# Mutating a minibinder against a sigma-70 domain protein

The target was an RNA polymerase sigma-70 domain-containing protein from Bacillota, possibly a single domain of the full chain. Its binding site was largely helical, with hydrophobic patches set among charged residues and a loop near the amino terminus.

Target sequence: MKSFPNPLTPSEEKYYIRKYTEGDLEAKHILIERNLRLVAHVIKKYQNSEEDPEDLISIGTIGLIKAVVTFNPDKGNRLAAYASRCIENEILMYLRSKKKAAKEISLYEPIGTDREGNEIKLYDIIETDEEEVAEKNSPKRKYTDTL

Starting minibinder, 79 residues: MSDEEFDQLVLRFLERLKSMGREALEEKMEDIALRQEKEAKLFGDDDDDDDFDFDFSEEEIKELVKDEVDVIYSFFEKN

Modelled complex:
Amino acid sequence: MKSFPNPLTPSEEKYYIRKYTEGDLEAKHILIERNLRLVAHVIKKYQNSEEDPEDLISIGTIGLIKAVVTFNPDKGNRLAAYASRCIENEILMYLRSKKKAAKEISLYEPIGTDREGNEIKLYDIIETDEEEVAEKNSPKRKYTDTL
Amino acid sequence: MSDEEFDQLVLRFLERLKSMGREALEEKMEDIALRQEKEAKLFGDDDDDDDFDFDFSEEEIKELVKDEVDVIYSFFEKN
């Protein structure tokens, strides 16, 4: 059974941050890996959301990595405390974006079908204007490449 | 759901991400990360905390994604 690794001790954290600052990329990956459970911990607060869990995990991991690459150890904070805030901020930004989009008509919501049975979406209607506007400008064309 | 049960759920989803294959996983993560960067720029002026208003370039985002994929792969490939 796979399990998350134990969190870094304060001395381990200081050591790997120093190594990462000195250019050791393996130290970067250790900092990320040893804090992966933190992603799970933060995501648990959002488990009742309607979002795909794989997307939340991906977003939370991005937040963790952003925390590792931006962490300033001279501020006296532990990496885990800083990373928890970064992970949650990344998730909240995603959720705010989804909530705002949900208030607007979904651009991918079907509104009908064309004569060939393909779904027509609002997105298809809104984004056709550039090519239709250029219909009188037929001299400009592009050859199709081979292979 | 207990903490331990949730941890196992998250580990299963991480393993599913790995099973996509490296190239597909990189593509998925790049799409998400670039979208998040655009959202950060759109909402940064009314956010509650300036400490997280990072300005990552597209190339920096791709590096973050490679780090994520590398960690996911190495995490499940250890003995």

The binder's first and third helices both met target Phe4. Its second helix ran from target Ser58 and Ile59 toward Met93, and the following loop presented three phenylalanines. All structures and binding effects described here were model predictions, and experiments might show otherwise. Each step mutated the best binder so far, called the incumbent.

## Step 1: phenylalanine 6 to glutamine, leucine 11 to isoleucine, glutamate 39 to leucine

The modelled interaction got stronger, and all three mutations were kept. In the first helix, Gln6 traded aromatic packing for hydrogen bonds to the target's Ala40 backbone and Gln47, plausibly suiting this partly polar patch. Ile11 added target Lys2 to its neighbours, while Leu39 in the second helix gave up a hydrogen bond to target Ser97 and reached target Met93. Their contributions could not be separated.

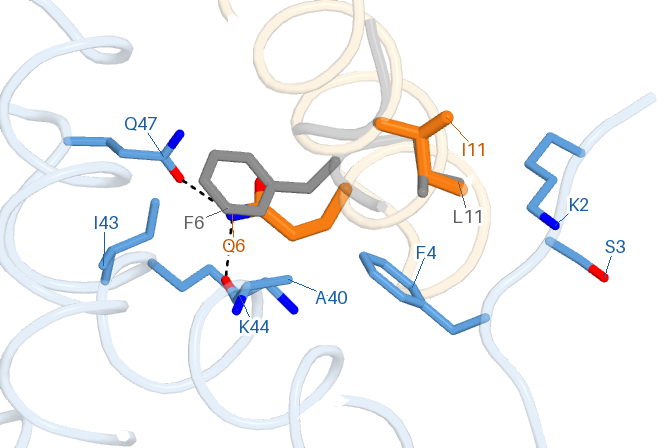
Phenylalanine 6 to glutamine and leucine 11 to isoleucine, with old side chains gray, new ones orange, and target residues including Phe4, Ala40 and Gln47 blue. These views use one predicted model apiece and draw its polar contacts as dashes; some don't hold up in repeat predictions, and the text doesn't count them.

## Step 2: phenylalanine 43 to isoleucine, phenylalanine 52 to leucine, glutamate 68 to arginine

These mutations were predicted to impair binding severely and were discarded. Ile43 in the second helix lost target Met93 and Arg96, and Leu52 in the loop lost target Cys86. Arg68 in the third helix gained hydrogen bonds but set its charge against target Ile62 and Ile65. Lost aromatic packing may have outweighed the new bonds.

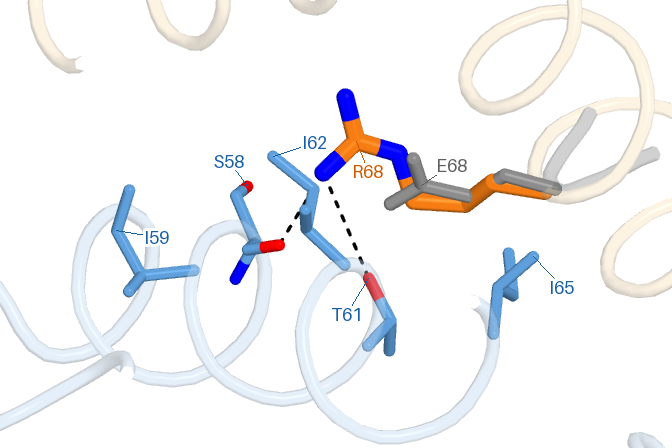
Glutamate 68 to arginine, near target Ser58, Thr61, Ile62 and Ile65.

## Step 3: glutamine 6 to glycine, aspartate 49 to asparagine

The variant was inferior to the incumbent by the score. Gly6 lost both of glutamine's hydrogen bonds, and glycine also tends to destabilize helices. The loop mutation seemed the lesser change, since Asp49 had no lasting contact and Asn49 only grazed target Arg85.

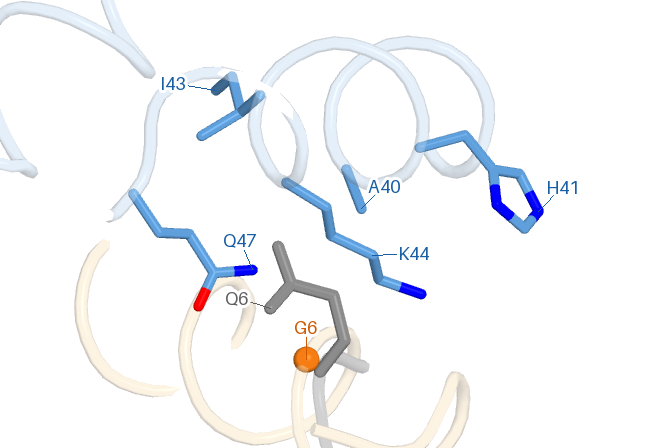
Glutamine 6 to glycine, beside target Ala40, Lys44 and Gln47.

## Step 4: isoleucine 11 to asparagine, phenylalanine 52 to leucine

The modelled interaction became much weaker, so the incumbent stayed. Asn11 hydrogen-bonded to the backbone of target Lys2 but placed a polar group beside target Phe4. Leu52 again lost target Cys86. Its presence in two large setbacks suggested that the ring mattered, although neither step isolated it.

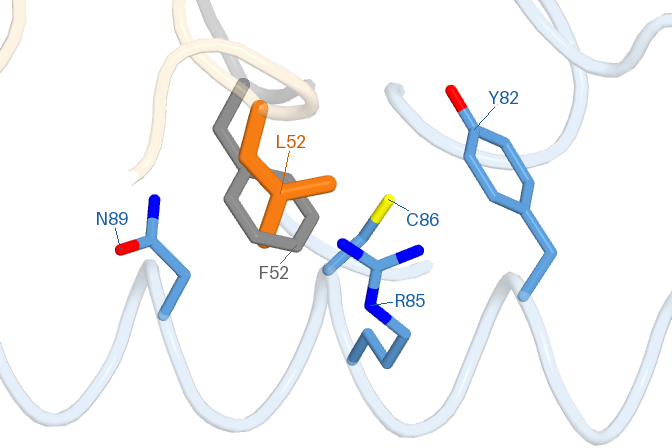
Phenylalanine 52 to leucine, with target Arg85, Cys86 and Asn89.

## Step 5: leucine 64 to methionine, glutamate 68 to proline

This pair was predicted to improve binding and entered the incumbent. In the third helix, Met64 still lay against target Ile65 and Lys66, and Pro68 against target Thr61 and Ile65. Binder Met29 gained contact with target Thr61 and Ile62. Removing a charge from this largely nonpolar patch may have repaid proline's usual cost in a helix.

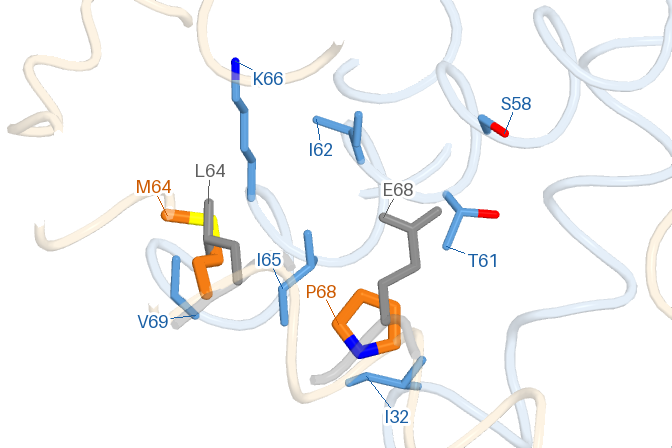
Leucine 64 to methionine and glutamate 68 to proline, near target Thr61, Ile65 and Lys66.

## Step 6: aspartate 3 to leucine, phenylalanine 43 to alanine, phenylalanine 76 to alanine

By the score, this design was far inferior, and it was dropped. Leu3 in the first helix could not keep the salt bridge to target Lys44. Ala43 surrendered most packing around target Arg96, and Ala76 in the third helix scarcely reached target Lys2. Any of these losses could have contributed.

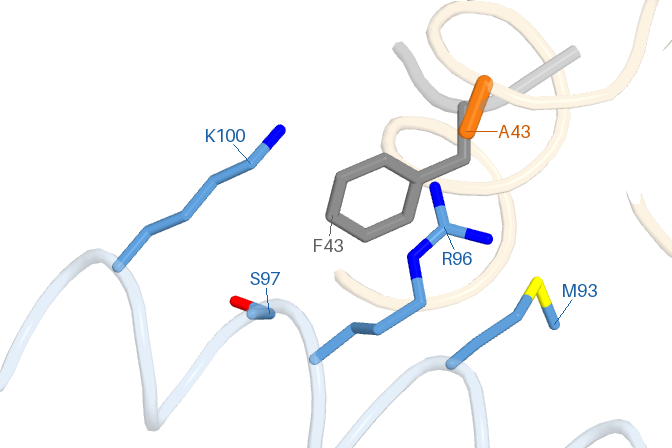
Phenylalanine 43 to alanine, opposite target Met93, Arg96 and Ser97.

## Step 7: valine 10 to methionine, phenylalanine 56 to isoleucine, aspartate 67 to serine

Predicted binding weakened, and none of these was kept. Met10 in the first helix reached further, to target Val39, but Ile56 in the loop lost target Val69 and Thr70. In the third helix, Ser67 replaced a salt bridge to target Lys28 with a hydrogen bond and released target His29. The losses apparently dominated, though Met10 may also have crowded its site.

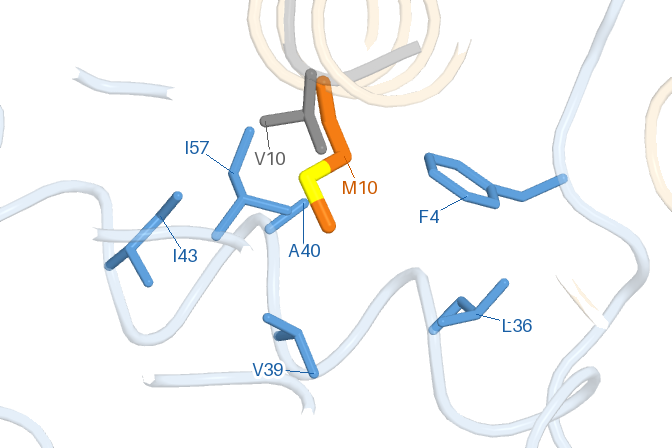
Valine 10 to methionine, among target Phe4, Val39, Ala40 and Ile57.

## Step 8: arginine 16 to lysine, phenylalanine 43 to valine, phenylalanine 56 to tyrosine

The incumbent remained superior by the score. Lys16 in the first helix preserved the salt bridge to target Glu54. The likelier costs were Val43, which had no stable contact, and Tyr56, which kept target Lys66 but lost target Val69 and Thr70 despite retaining a ring.

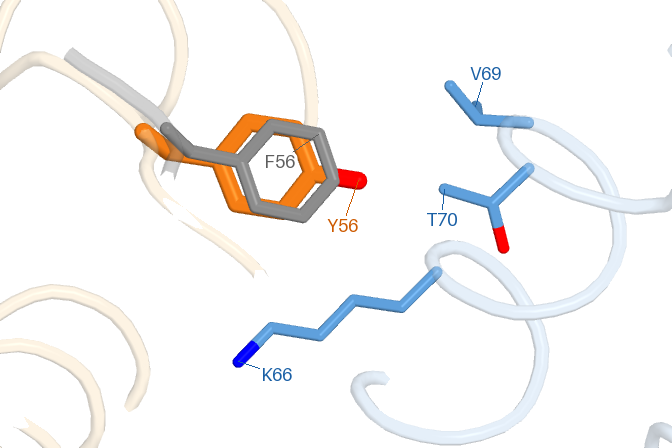
Phenylalanine 56 to tyrosine, beside target Lys66, Val69 and Thr70.

## Step 9: aspartate 7 to glutamate, phenylalanine 43 to alanine

The modelled interaction was essentially unchanged, and the incumbent stood. Glu7 in the first helix kept the salt bridge to target Arg37 and the hydrogen bond to target His41. Ala43 again shed its packing, so Phe43 appeared dispensable here, unless Glu7 compensated.

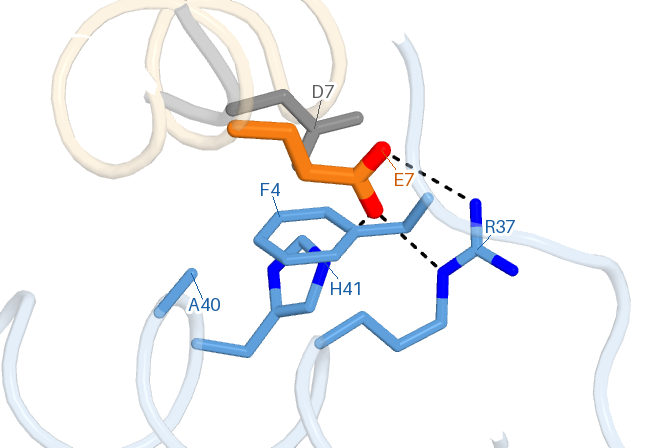
Aspartate 7 to glutamate, with target Phe4, Arg37 and His41.

## Step 10: phenylalanine 43 to alanine, phenylalanine 76 to alanine, lysine 78 to arginine

A large impairment of binding was predicted, and the set was rejected. Ala76 exchanged packing against target Lys2 for a backbone hydrogen bond, while Arg78 in the tail lost its own backbone bond to that residue. Since Ala43 had been tolerated in step 9, this result and step 6 implicated the loss of Phe76, alone or together with Phe43.

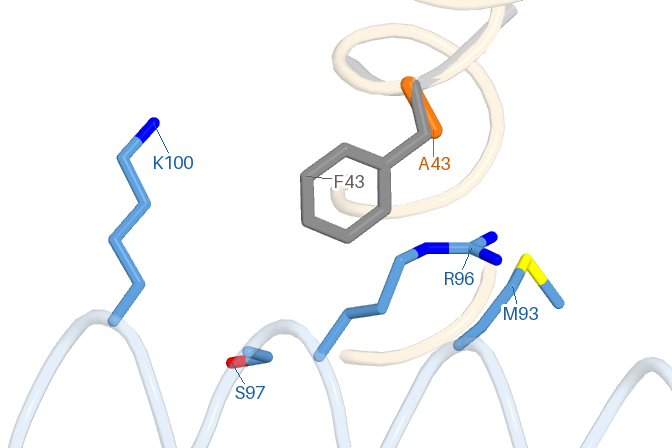
Phenylalanine 43 to alanine, near target Met93, Arg96, Ser97 and Lys100.

## Step 11: phenylalanine 13 to tyrosine, aspartate 46 to glutamate, proline 68 to leucine

This variant was superior by the score and became the incumbent. Tyr13 in the first helix still covered target Pro53, Glu54 and Ile57, and Glu46 in the second still paired with target Arg96. Leu68 kept target Thr61 and shifted from target Ile65 to Ile62. Leucine plausibly suited both the nonpolar patch and the helix, but its share was not isolated.

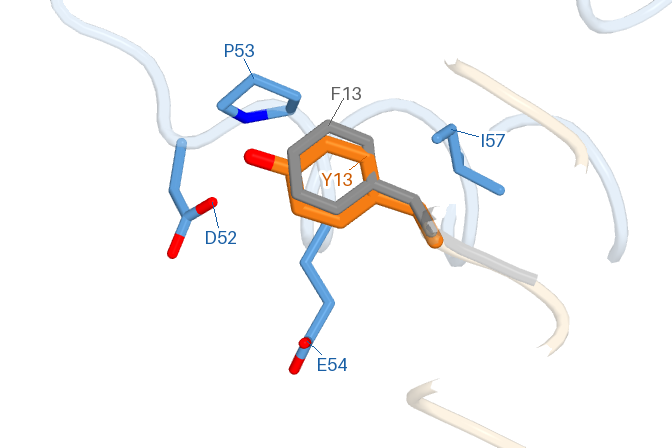
Phenylalanine 13 to tyrosine, beside target Pro53, Glu54 and Ile57.

## Step 12: aspartate 7 to glutamate, methionine 29 to tyrosine, arginine 35 to lysine

Predicted binding hardly moved, and nothing was carried forward. Glu7 added a hydrogen bond to target His41, and Tyr29 in the second helix added one to target Thr61. Nearby Lys35 lost only a marginal contact. The new bonds may merely have replaced bonds to water.

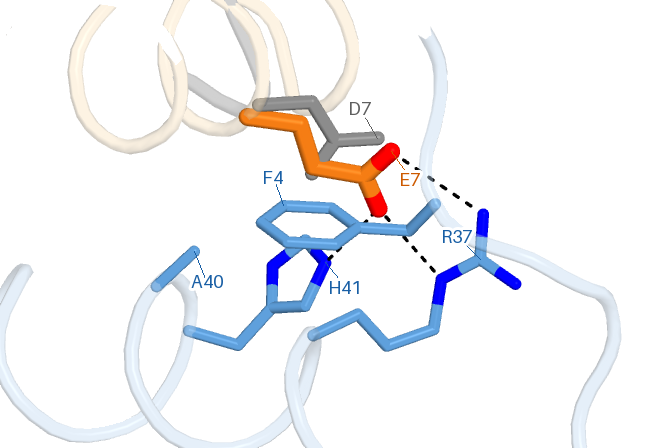
Aspartate 7 to glutamate, near target Arg37, Ala40 and His41.

## Step 13: isoleucine 11 to tyrosine, isoleucine 32 to glutamate, phenylalanine 54 to serine

The modelled interaction got weaker, leaving the incumbent in place. Tyr11 kept the same partners, but Glu32 in the second helix lost target Ile62 and brought a like charge near target Asp55. Ser54 in the loop abandoned target Lys66 and Thr70. Repulsion and lost packing probably outweighed a new hydrogen bond to target Ser58.

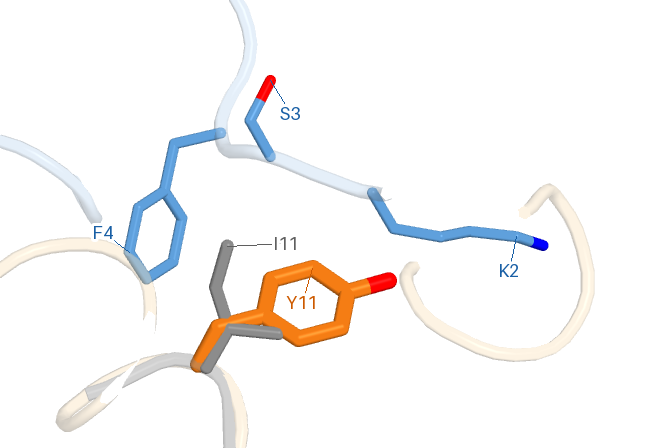
Isoleucine 11 to tyrosine, alongside target Lys2, Ser3 and Phe4.

## Step 14: methionine 29 to tyrosine, lysine 78 to arginine

The design was level with the incumbent by the score and was not adopted. Tyr29 again kept methionine's packing and bonded to target Thr61. Arg78 exchanged links to target Lys2 and Glu33 for a salt bridge to target Glu26, perhaps an even trade.

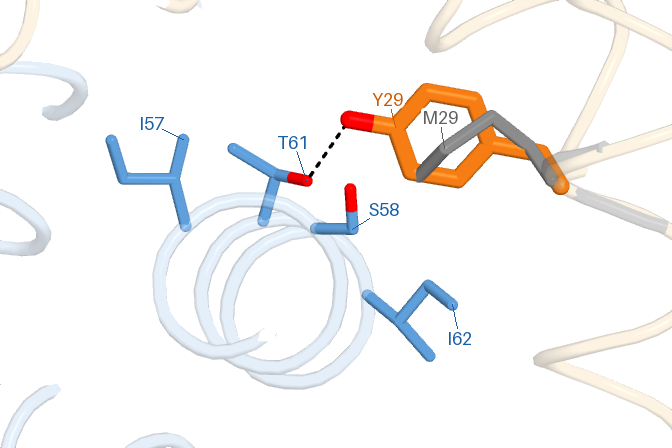
Methionine 29 to tyrosine, with target Ser58, Thr61 and Ile62.

## Step 15: lysine 18 to tyrosine, aspartate 48 to isoleucine

No appreciable change in binding was predicted, so the incumbent held. Position 18 in the first helix stayed off the interface. Ile48 gave the loop a new contact with target Met93, possibly offset as binder Phe76 and Lys78 released target Lys2.

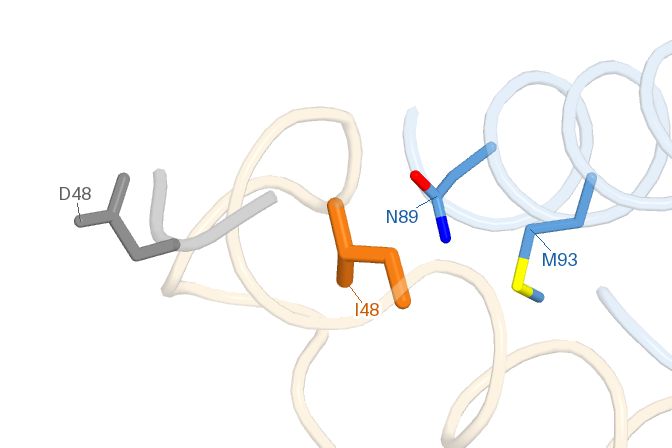
Aspartate 48 to isoleucine, near target Asn89 and Met93, with the old binder superimposed on the new pose.

## Step 16: arginine 35 to tyrosine, glutamate 37 to glutamine, phenylalanine 76 to methionine

The modelled interaction stayed about as strong, and the mutations were set aside. In the second helix, Tyr35 gained a hydrogen bond to target Ser97 while Gln37 lost a salt bridge to target Lys66. Unlike alanine, Met76 preserved packing against target Lys2, suggesting that bulk mattered more there than aromaticity.

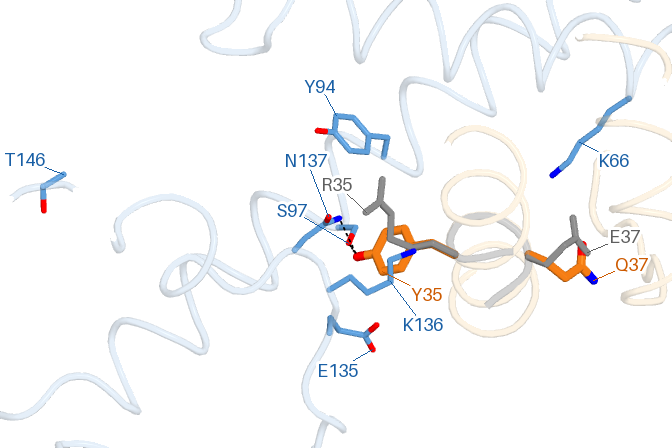
Arginine 35 to tyrosine and glutamate 37 to glutamine, near target Lys66, Tyr94 and Ser97.

## Step 17: glutamine 6 to isoleucine, aspartate 7 to glutamate

By the score this was roughly a tie, and the incumbent remained. Ile6 lost glutamine's hydrogen bonds but, unlike glycine, still rested on target Ala40 and Lys44. Glu7 again bonded to target His41. Packing or helix stability may therefore have mattered more at position 6 than its hydrogen bonds.

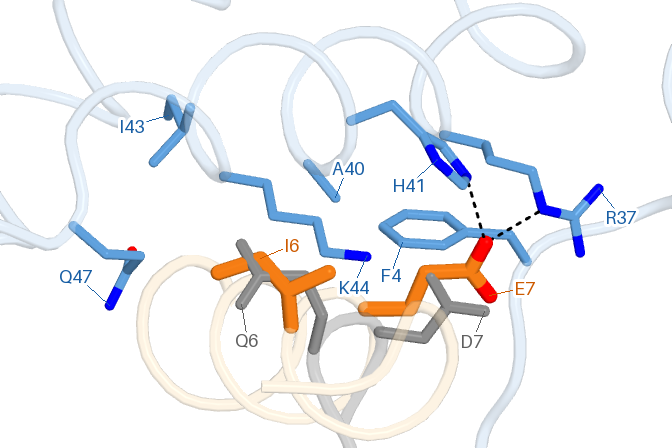
Glutamine 6 to isoleucine and aspartate 7 to glutamate, with target Arg37, Ala40, His41 and Lys44.

## Step 18: lysine 38 to glutamine, aspartate 50 to leucine

Predicted binding was much the same, and neither mutation was retained. Position 38 in the second helix had no lasting contact either way. Leu50 in the loop newly met target Asn89 and Leu92, but binder Asp51 lost its salt bridge to target Arg85, perhaps cancelling the gain.

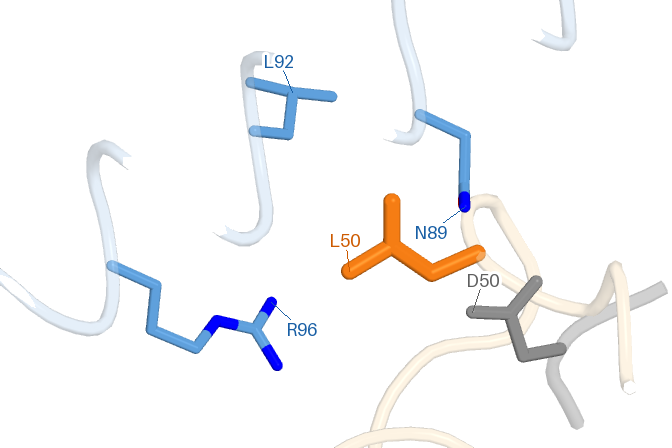
Aspartate 50 to leucine, beside target Asn89, Leu92 and Arg96.

## The resulting design and the target's preferences

The best design came from step 11 and was far superior to the start by the score. It carried Gln6, Ile11 and Leu39 from step 1, Met64 from step 5, and Tyr13, Glu46 and Leu68 from step 11.

Final sequence: MSDEEQDQLVIRYLERLKSMGREALEEKMEDIALRQEKLAKLFGDEDDDDDFDFDFSEEEIKEMVKDLVDVIYSFFEKN

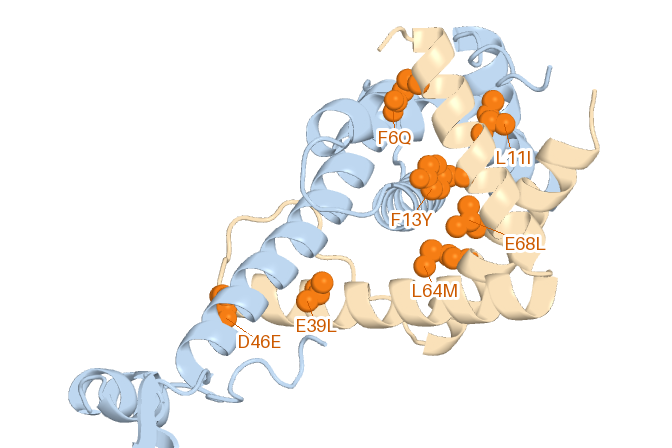
The final complex, with the target pale blue, the binder pale orange, and side chains that differ from the start as orange spheres.

The predictions favored broad hydrophobic coverage. Binder Val10, Ile11, Tyr13, Leu14 and Phe75 covered the region around target Phe4 and Ile57, while binder Met29, Ile32, Met64 and Leu68 lined target Ile59, Ile62 and Ile65. Although mutations always came in groups, the comparisons favored phenylalanine at binder positions 52, 54 and 56, an uncharged, nonpolar residue at 68, a bulky one at 76, and glutamine or isoleucine at 6. Position 43 appeared more forgiving than its contacts implied.

Complementary charges bordered this packing, with binder Asp3, Asp7, Arg16, Glu46 and Asp67 pairing with target Lys44, Arg37, Glu54, Arg96 and Lys28, respectively. Extra hydrogen bonds or loop contacts brought no reliable predicted gain. The predictions disfavored combinations that shrank the loop's rings, put glycine at 6 or alanine at 76, removed the acid at 3 or 67, or placed an acid at 32 near target Asp55.